Side-chain substitutions in a minibinder against a HigA-family antidote protein

The surface covered by this binder belongs to a HigA-family addiction module antidote protein from Chloroflexota. It combines an N-terminal loop bearing arginines and small polar residues, a helix rich in glutamate, and a later helical stretch of mixed nonpolar and polar side chains. The binder was an 88-residue minibinder with two helices.

Target sequence: MTSTRTARPESDLLIHPGELLAEELEIRGLTQRELATAMERPVQAINEIVKGKKSITAETAVQLEDALGIPAHLWLNMQSTFDLRRARQARQAPNDTTKRAARKSA

Starting binder: PSPEMKKKIEKAQEKVKKADNIMYDIEDPLFDIEDEIEEKIKKAKPGGKESKALKEILENHHKTQDAVKSVKSKLKITLQMLDDAHNQ

Here is the predicted structure of the unmutated complex.
């Protein structure tokens, strides 16, 4: 089993929860298919979460807690933190004093 | 938390972020070492004594890589827990 090389994050605060999930699967020696079976979900759903194409919902967070033992609230808070920081970065203008105006013109 | 407590939490978060960056710096040479061991295995006679010894070395090296990944996972969890505490 070859370890997966991951790129250094461009920002300390932009690591999405799918990256944590991928790391936990590798550490535990679990495949995405095995996790999907435990969660009663299609393997594609797990793959999309790992790739950052699908958000972790409350139901998914509970399923991840049951399967991996990492509390559901940590999954949800990590997702919310990631989403919030992404939204704030998208709204920023070069000059913070013009945030409202820059948002309207975009 | 109080403004003083928030500053202490932020200082801890800064340290955890630095530790996470160091873990990436540690992983890079570990991947290079893994590649070298794998290349030596490819050149060794299949099923020979050298091949078996190299595979055992590779297995132990994978355990080291797994330990580093476990630390990275714990640092991400720690960062989120500190963020939760900061927002209490």
């Amino acid at each position: 089993m070859t370890s997966t090389r991951t790129a250094r994050p461009e920002s300390d605060l932009l690591i999405h929860p799918g990256e944590l999930l991928a790391e936990e699967l590798e550490i535990r020696g679990l495949t995405q298919r095995e996790l999907a079976t435990a969660m009663e979900r299609p393997v594609q759903a797990i793959n999309e979460i790992v790739k950052g194409k699908k958000s972790i919902t409350a139901e998914t967070a509970v399923q991840l807690e049951d399967a991996l033992g990492i509390p559901a609230h940590l999954w949800l808070n990590m997702q919310s933190t990631f989403d919030l920081r992404r939204a704030r970065q998208a709204r920023q203008a070069p000059n913070d004093t013009t945030k409202r105006a820059a948002r309207k013109s975009a | 938390p109080s403004p003083e407590m928030k500053k202490k939490i932020e200082k801890a978060q800064e340290k955890v972020k630095k530790a996470d960056n160091i873990m990436y710096d540690i992983e890079d040479p570990l991947f290079d070492i893994e590649d070298e061991i794998e290349e030596k295995i490819k050149k060794a006679k299949p099923g020979g004594k050298e091949s078996k010894a190299l595979k055992e070395i590779l297995e132990n090296h994978h355990k080291t890589q797994d330990a580093v990944k476990s630390v990275k996972s714990k640092l991400k969890i720690t960062l989120q827990m500190l963020d939760d505490a900061h927002n209490q």

All structures and effects on binding were computed, not measured. Each mutant was made from the baseline, meaning the best design so far, and compared with it. The first baseline was the starting binder, which the model could not place reliably on the target.

1. S73Y, in helix 2 of the binder, was predicted to bind more weakly. It replaced a small hydroxyl side chain with a bulky aromatic one. Neither version had a dependable position on the target, so contacts could not explain the decline. Serine was kept.

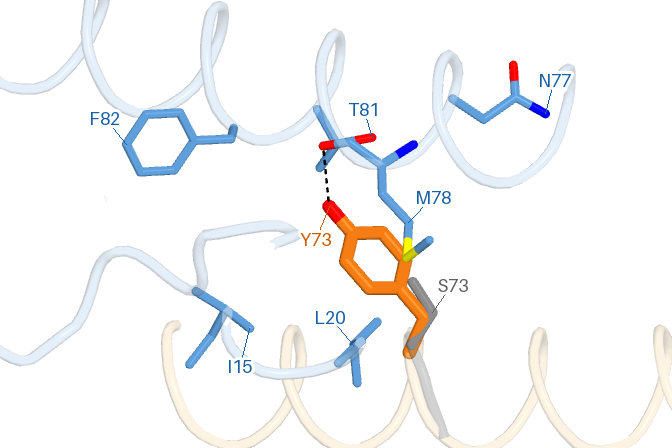
S73Y with the old binder laid onto the new pose, showing the old side chain in gray, the new one in orange, and target I15, L20, N77, M78, T81 and F82 in blue. In every panel, a dashed line is a polar contact in that particular model; the description keeps to bonds found in a majority of the models.

2. K69F, also in helix 2, left predicted binding about the same. Trading a flexible, positively charged side chain for a hydrophobic ring did not settle where the binder sat, and the substitution was not carried forward.

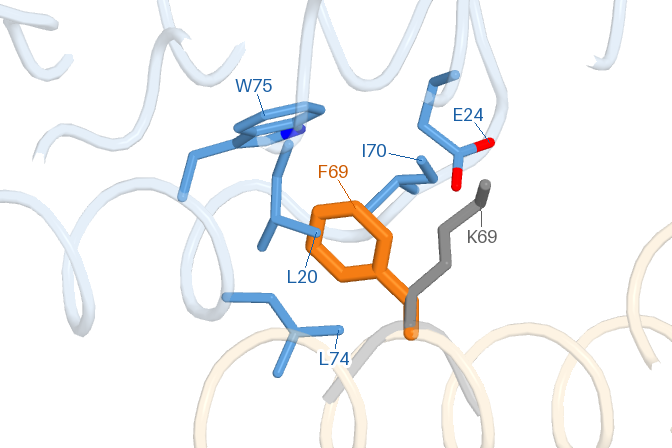
K69F with target L20, E24, I70, L74 and W75, the old binder superimposed on the new pose.

3. K72I was disfavored by the calculation. Isoleucine removed a charge from helix 2 and put a branched group close to the backbone. With the complex still uncertain, neither change could be identified as the cause, and lysine stayed.

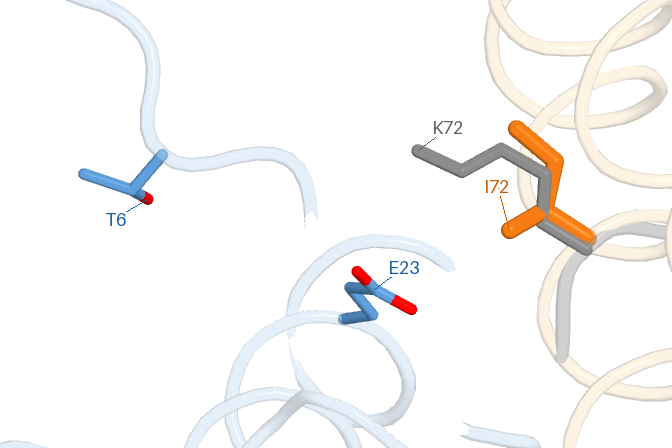
K72I shown with target T6 and E23.

4. K76H made the binder less likely to bind, by the model. Histidine is shorter than lysine and mostly uncharged at neutral pH. Reach or charge may therefore have mattered at this helix 2 position, but there was no trustworthy geometry to check that against. The baseline was unchanged.

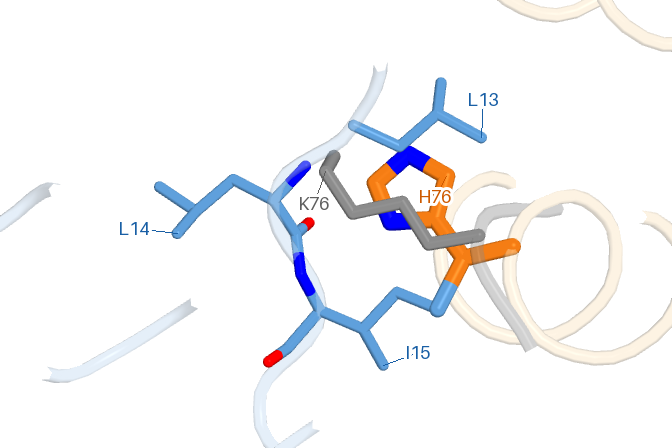
K76H with target L13, L14 and I15, the old binder overlaid on the new pose.

5. H62K made no appreciable difference to the prediction. This was the opposite exchange, adding length and positive charge earlier in helix 2. The binding mode remained unresolved, and histidine was retained.

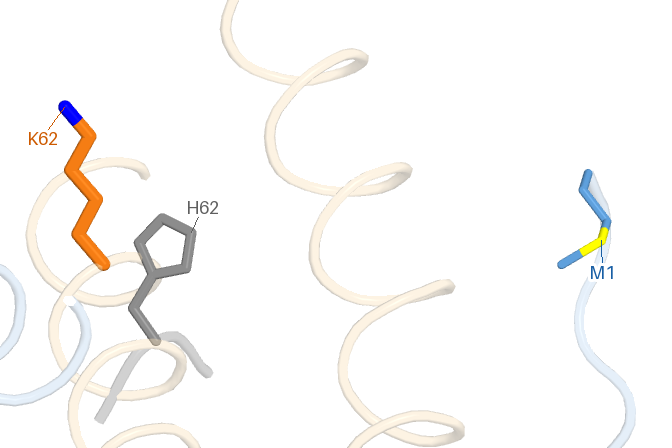
H62K shown with target M1.

6. S73I was inferior by the score and was dropped. Again the model found no convincing placement. Since both tyrosine and isoleucine fared worse than serine, binder position 73 may have preferred a small polar side chain to a larger, more hydrophobic one.

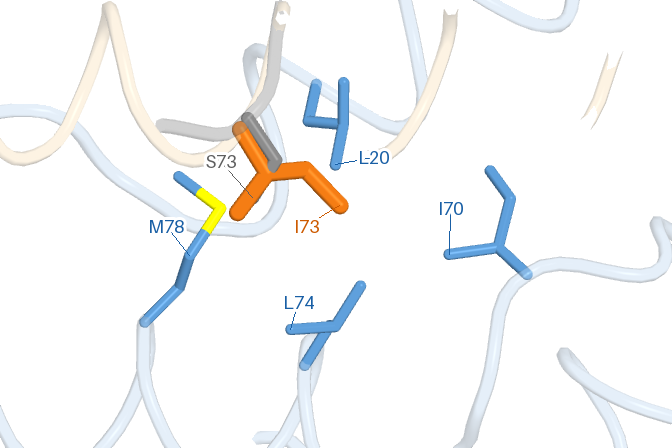
S73I with target L20, I70, L74 and M78, the old binder laid onto the new pose.

7. D66L was predicted to bind more tightly and became the baseline. The binder now took up a defined position, with the new leucine in helix 2 resting against target E26. An aspartate there would have brought negative charge close to the target's acidic helix. Leucine plausibly removed that repulsion while offering a nonpolar surface to the methylene groups of the glutamate.

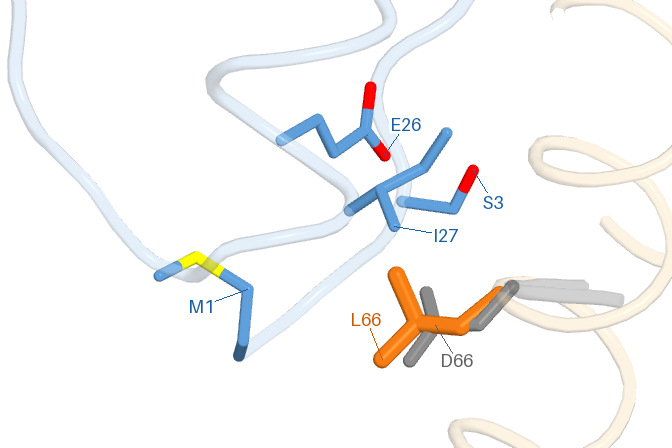
D66L shown with target M1, S3, E26 and I27.

8. D28Q, in helix 1, came out level with the new baseline in the calculation. The aspartate had formed a salt bridge with target R5, which the neutral glutamine only grazed. Binder F31 also lost contact with target S3 and T4, while binder K69 gave up packing against target E23 and gained it against E26. The salt bridge thus seemed dispensable in this setting, but the substitution brought no advantage and was not kept.

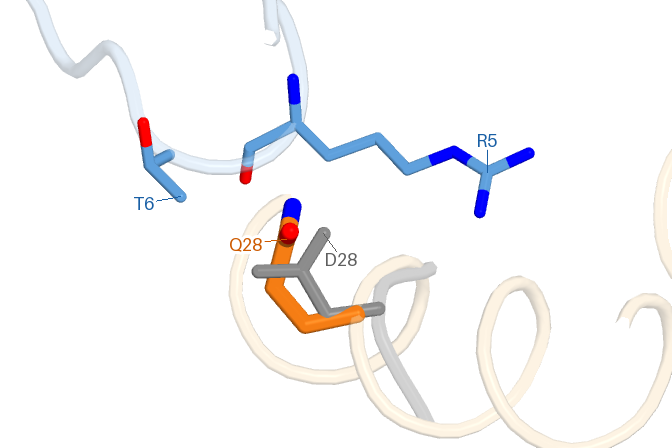
D28Q shown with target R5 and T6.

9. F31D had little effect on expected affinity. The phenylalanine in helix 1 had lain against target S3, T4 and R5, whereas the aspartate found no lasting partner. The binder shifted, its Y24 leaving target R8 and P9 and its D25 losing a salt bridge to target R8. The contacts did not explain why these losses were tolerated. Phenylalanine remained in the baseline.

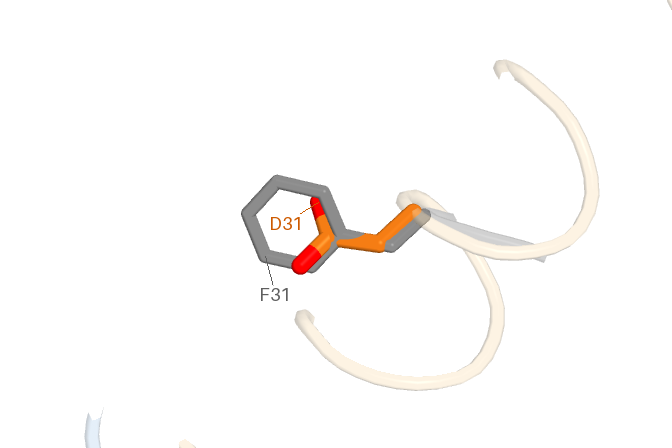
F31D with the old binder superimposed on the new pose and no target residue near enough to draw.

10. E14Q was neutral by the score and was set aside. Neither glutamate nor its amide counterpart made a persistent contact with the target from this helix 1 position, which was consistent with a charge that contributed little to the interface.

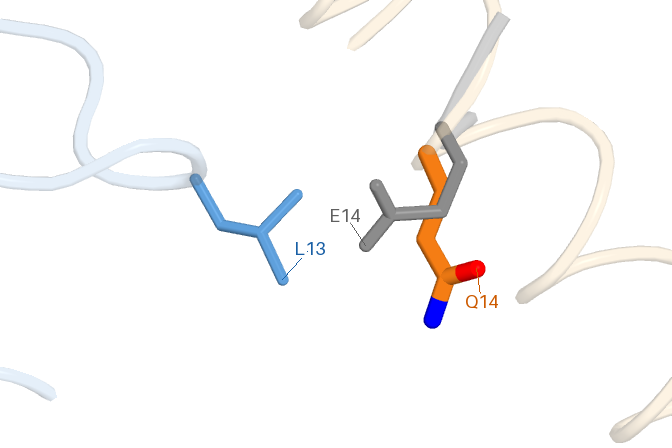
E14Q shown with target L13.

11. D83I was expected to enhance affinity greatly, and it joined D66L in the baseline. The aspartate, near the end of helix 2, had made a hydrogen bond to target T81. Isoleucine only brushed target T81 and R85, but binder Q80 now formed a hydrogen bond to that threonine. Such light contact from isoleucine seemed too little to account for so large a gain. Removing the aspartate may instead have freed the target hydroxyl for a better-placed partner, or avoided the cost of partly burying a charge.

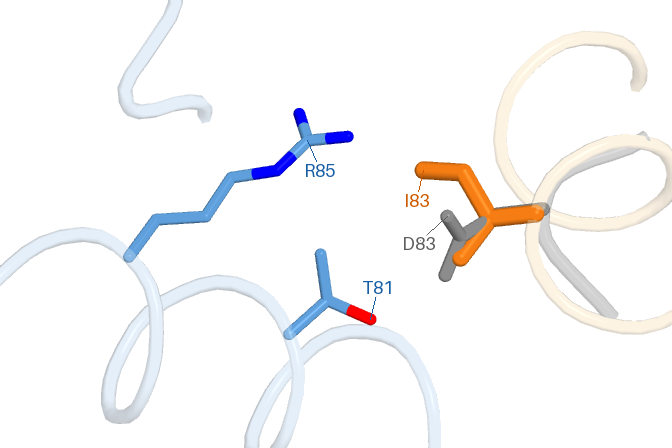
D83I shown with target T81 and R85.

12. L66F was predicted to bind more weakly, so leucine stayed. Where leucine had packed against target E26, the larger ring lay against M1, T2 and S3 at the target's N-terminus. Chain ends are often mobile, and this one may have been a poorer support than the helix. Hydrophobicity alone apparently did not make leucine's match at binder position 66; size and shape probably counted too.

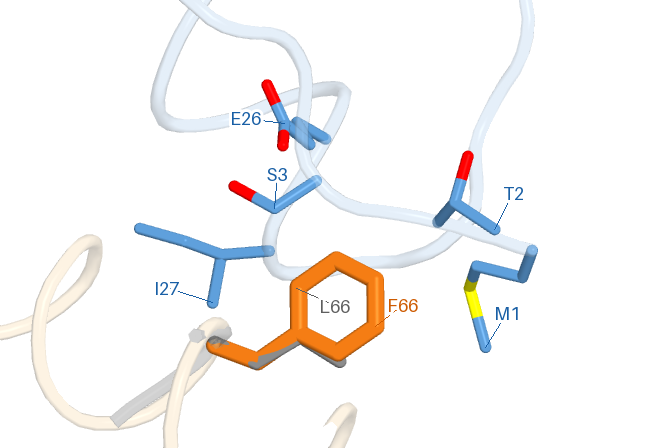
L66F shown with target M1, T2, S3, E26 and I27.

13. Q80T was strongly disfavored by the calculation and was discarded. From helix 2, glutamine had packed against target N77 and M78 while hydrogen bonding to T81. The shorter, branched threonine touched target L74 and M78 but engaged neither N77 nor T81. Salt bridges from binder D28 to target R5 and from binder K76 to target E19 also disappeared, as did that lysine's packing against target E23. New contacts of binder L79 with target L13 and binder M81 with target L74 did not compensate. Threonine probably lacked the reach to do glutamine's job.

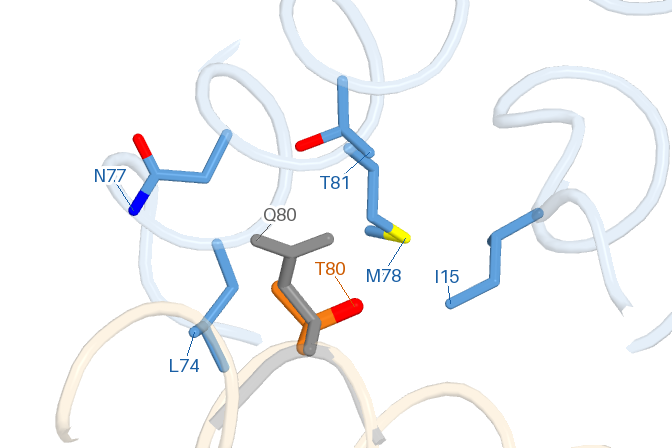
Q80T shown with target I15, L74, N77, M78 and T81.

14. Q65H was about as likely to bind as the baseline, by the model. Histidine preserved the packing of this helix 2 position against target S3 and added a hydrogen bond to it. Binder D28 gained a salt bridge to target R8, while binder K69 lost its packing against target E23. Exposed polar interactions compete with water, which may be why the additions yielded no net benefit. Glutamine was kept.

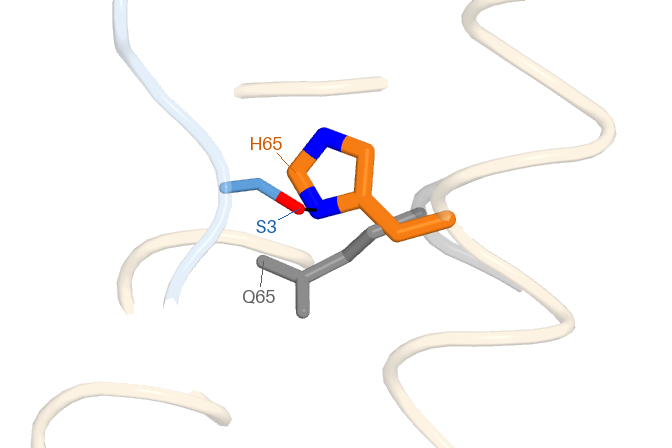
Q65H shown with target S3.

15. Q80R was expected to reduce affinity sharply and was not adopted. Arginine retained the contact with target M78 and the hydrogen bond to T81, but lost the packing against N77. Elsewhere, binder Y24 lost its hydrogen bond to target E19, binder D28 its salt bridge to target R5, and binder K69 its packing against target E23. Binder S70, L79 and M81 gained contacts with target I27, L13 and L74, respectively. The hydrogen bond to target T81 was evidently not sufficient. Both threonine and arginine gave up target N77 and disturbed distant contacts, suggesting that glutamine's particular fit helped to seat the whole binder.

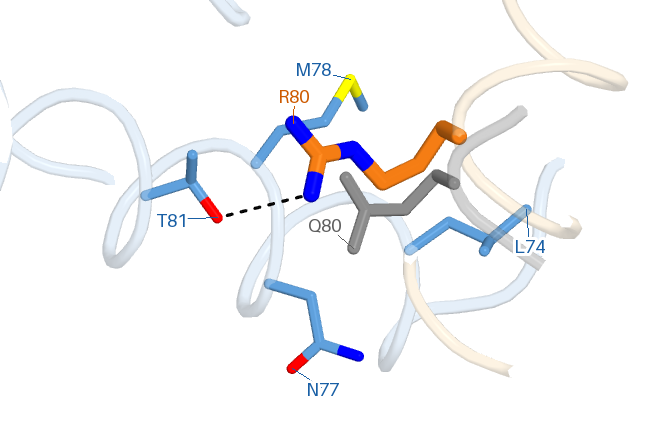
Q80R shown with target L74, N77, M78 and T81.

16. D20M was superior by the score and was carried forward. The aspartate in helix 1 had no stable contact with the target, whereas methionine packed against target L13, as the neighboring binder N21 now did too. A flexible nonpolar side chain is well suited to covering a leucine. That benefit apparently outweighed the loss of the hydrogen bond from binder Y24 to target E19, along with the packing of binder H62 against target T2 and of binder K76 against target E19.

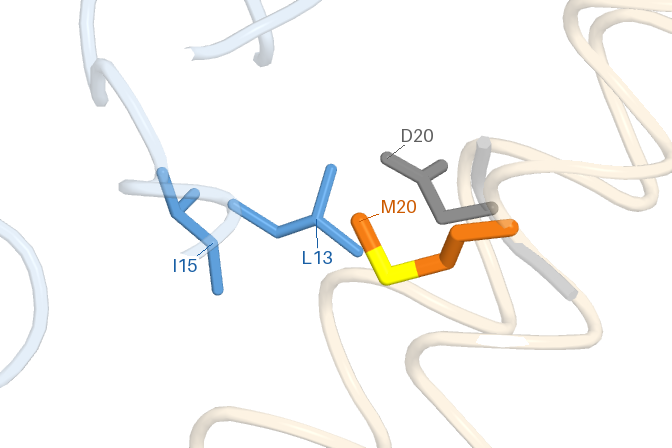
D20M shown with target L13 and I15.

The best design overall was D20M+D66L+D83I. It was predicted to bind far more tightly than the starting binder, and its interface was modelled with confidence.

Final binder: PSPEMKKKIEKAQEKVKKAMNIMYDIEDPLFDIEDEIEEKIKKAKPGGKESKALKEILENHHKTQLAVKSVKSKLKITLQMLIDAHNQ

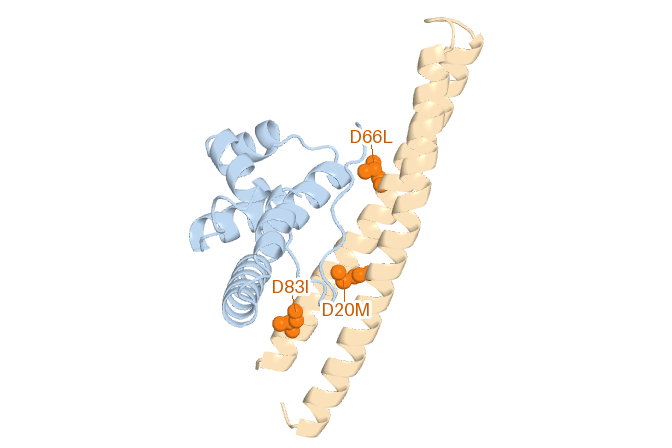
The whole final complex, with the target in pale blue, the binder in pale orange, and the side chains changed by D20M+D66L+D83I as orange spheres.

Against this target, the predictions favored nonpolar side chains over aspartate at three binder positions: methionine at 20 against target L13, leucine at 66 against target E26, and isoleucine at 83 beside target T81, which gave the largest gain. They also strongly favored keeping glutamine at binder position 80, where it met target N77, M78 and T81 together.

The rest of the modelled interface relied heavily on complementary charges. In helix 1, binder D25 and D28 paired with target R8 and R5, respectively, while binder Y24 and F31 lay along the same N-terminal loop, although D28 and F31 could each be replaced without clear cost. In helix 2, binder K69 paired with target E26, binder K72 and K76 paired with target E23, and binder S73 hydrogen bonded to target E24. These contacts offer a plausible reason to keep lysines at 72 and 76 and a small polar residue at 73, though those positions were varied only before the binder had a reliable placement.

The predictions argued against bulky hydrophobic residues at binder position 73, phenylalanine at 66, and threonine or arginine at 80. Overall, they favored a binder that presents lysines to the target's acidic helix, keeps its glutamine at 80, and places suitably sized nonpolar side chains at 20, 66 and 83.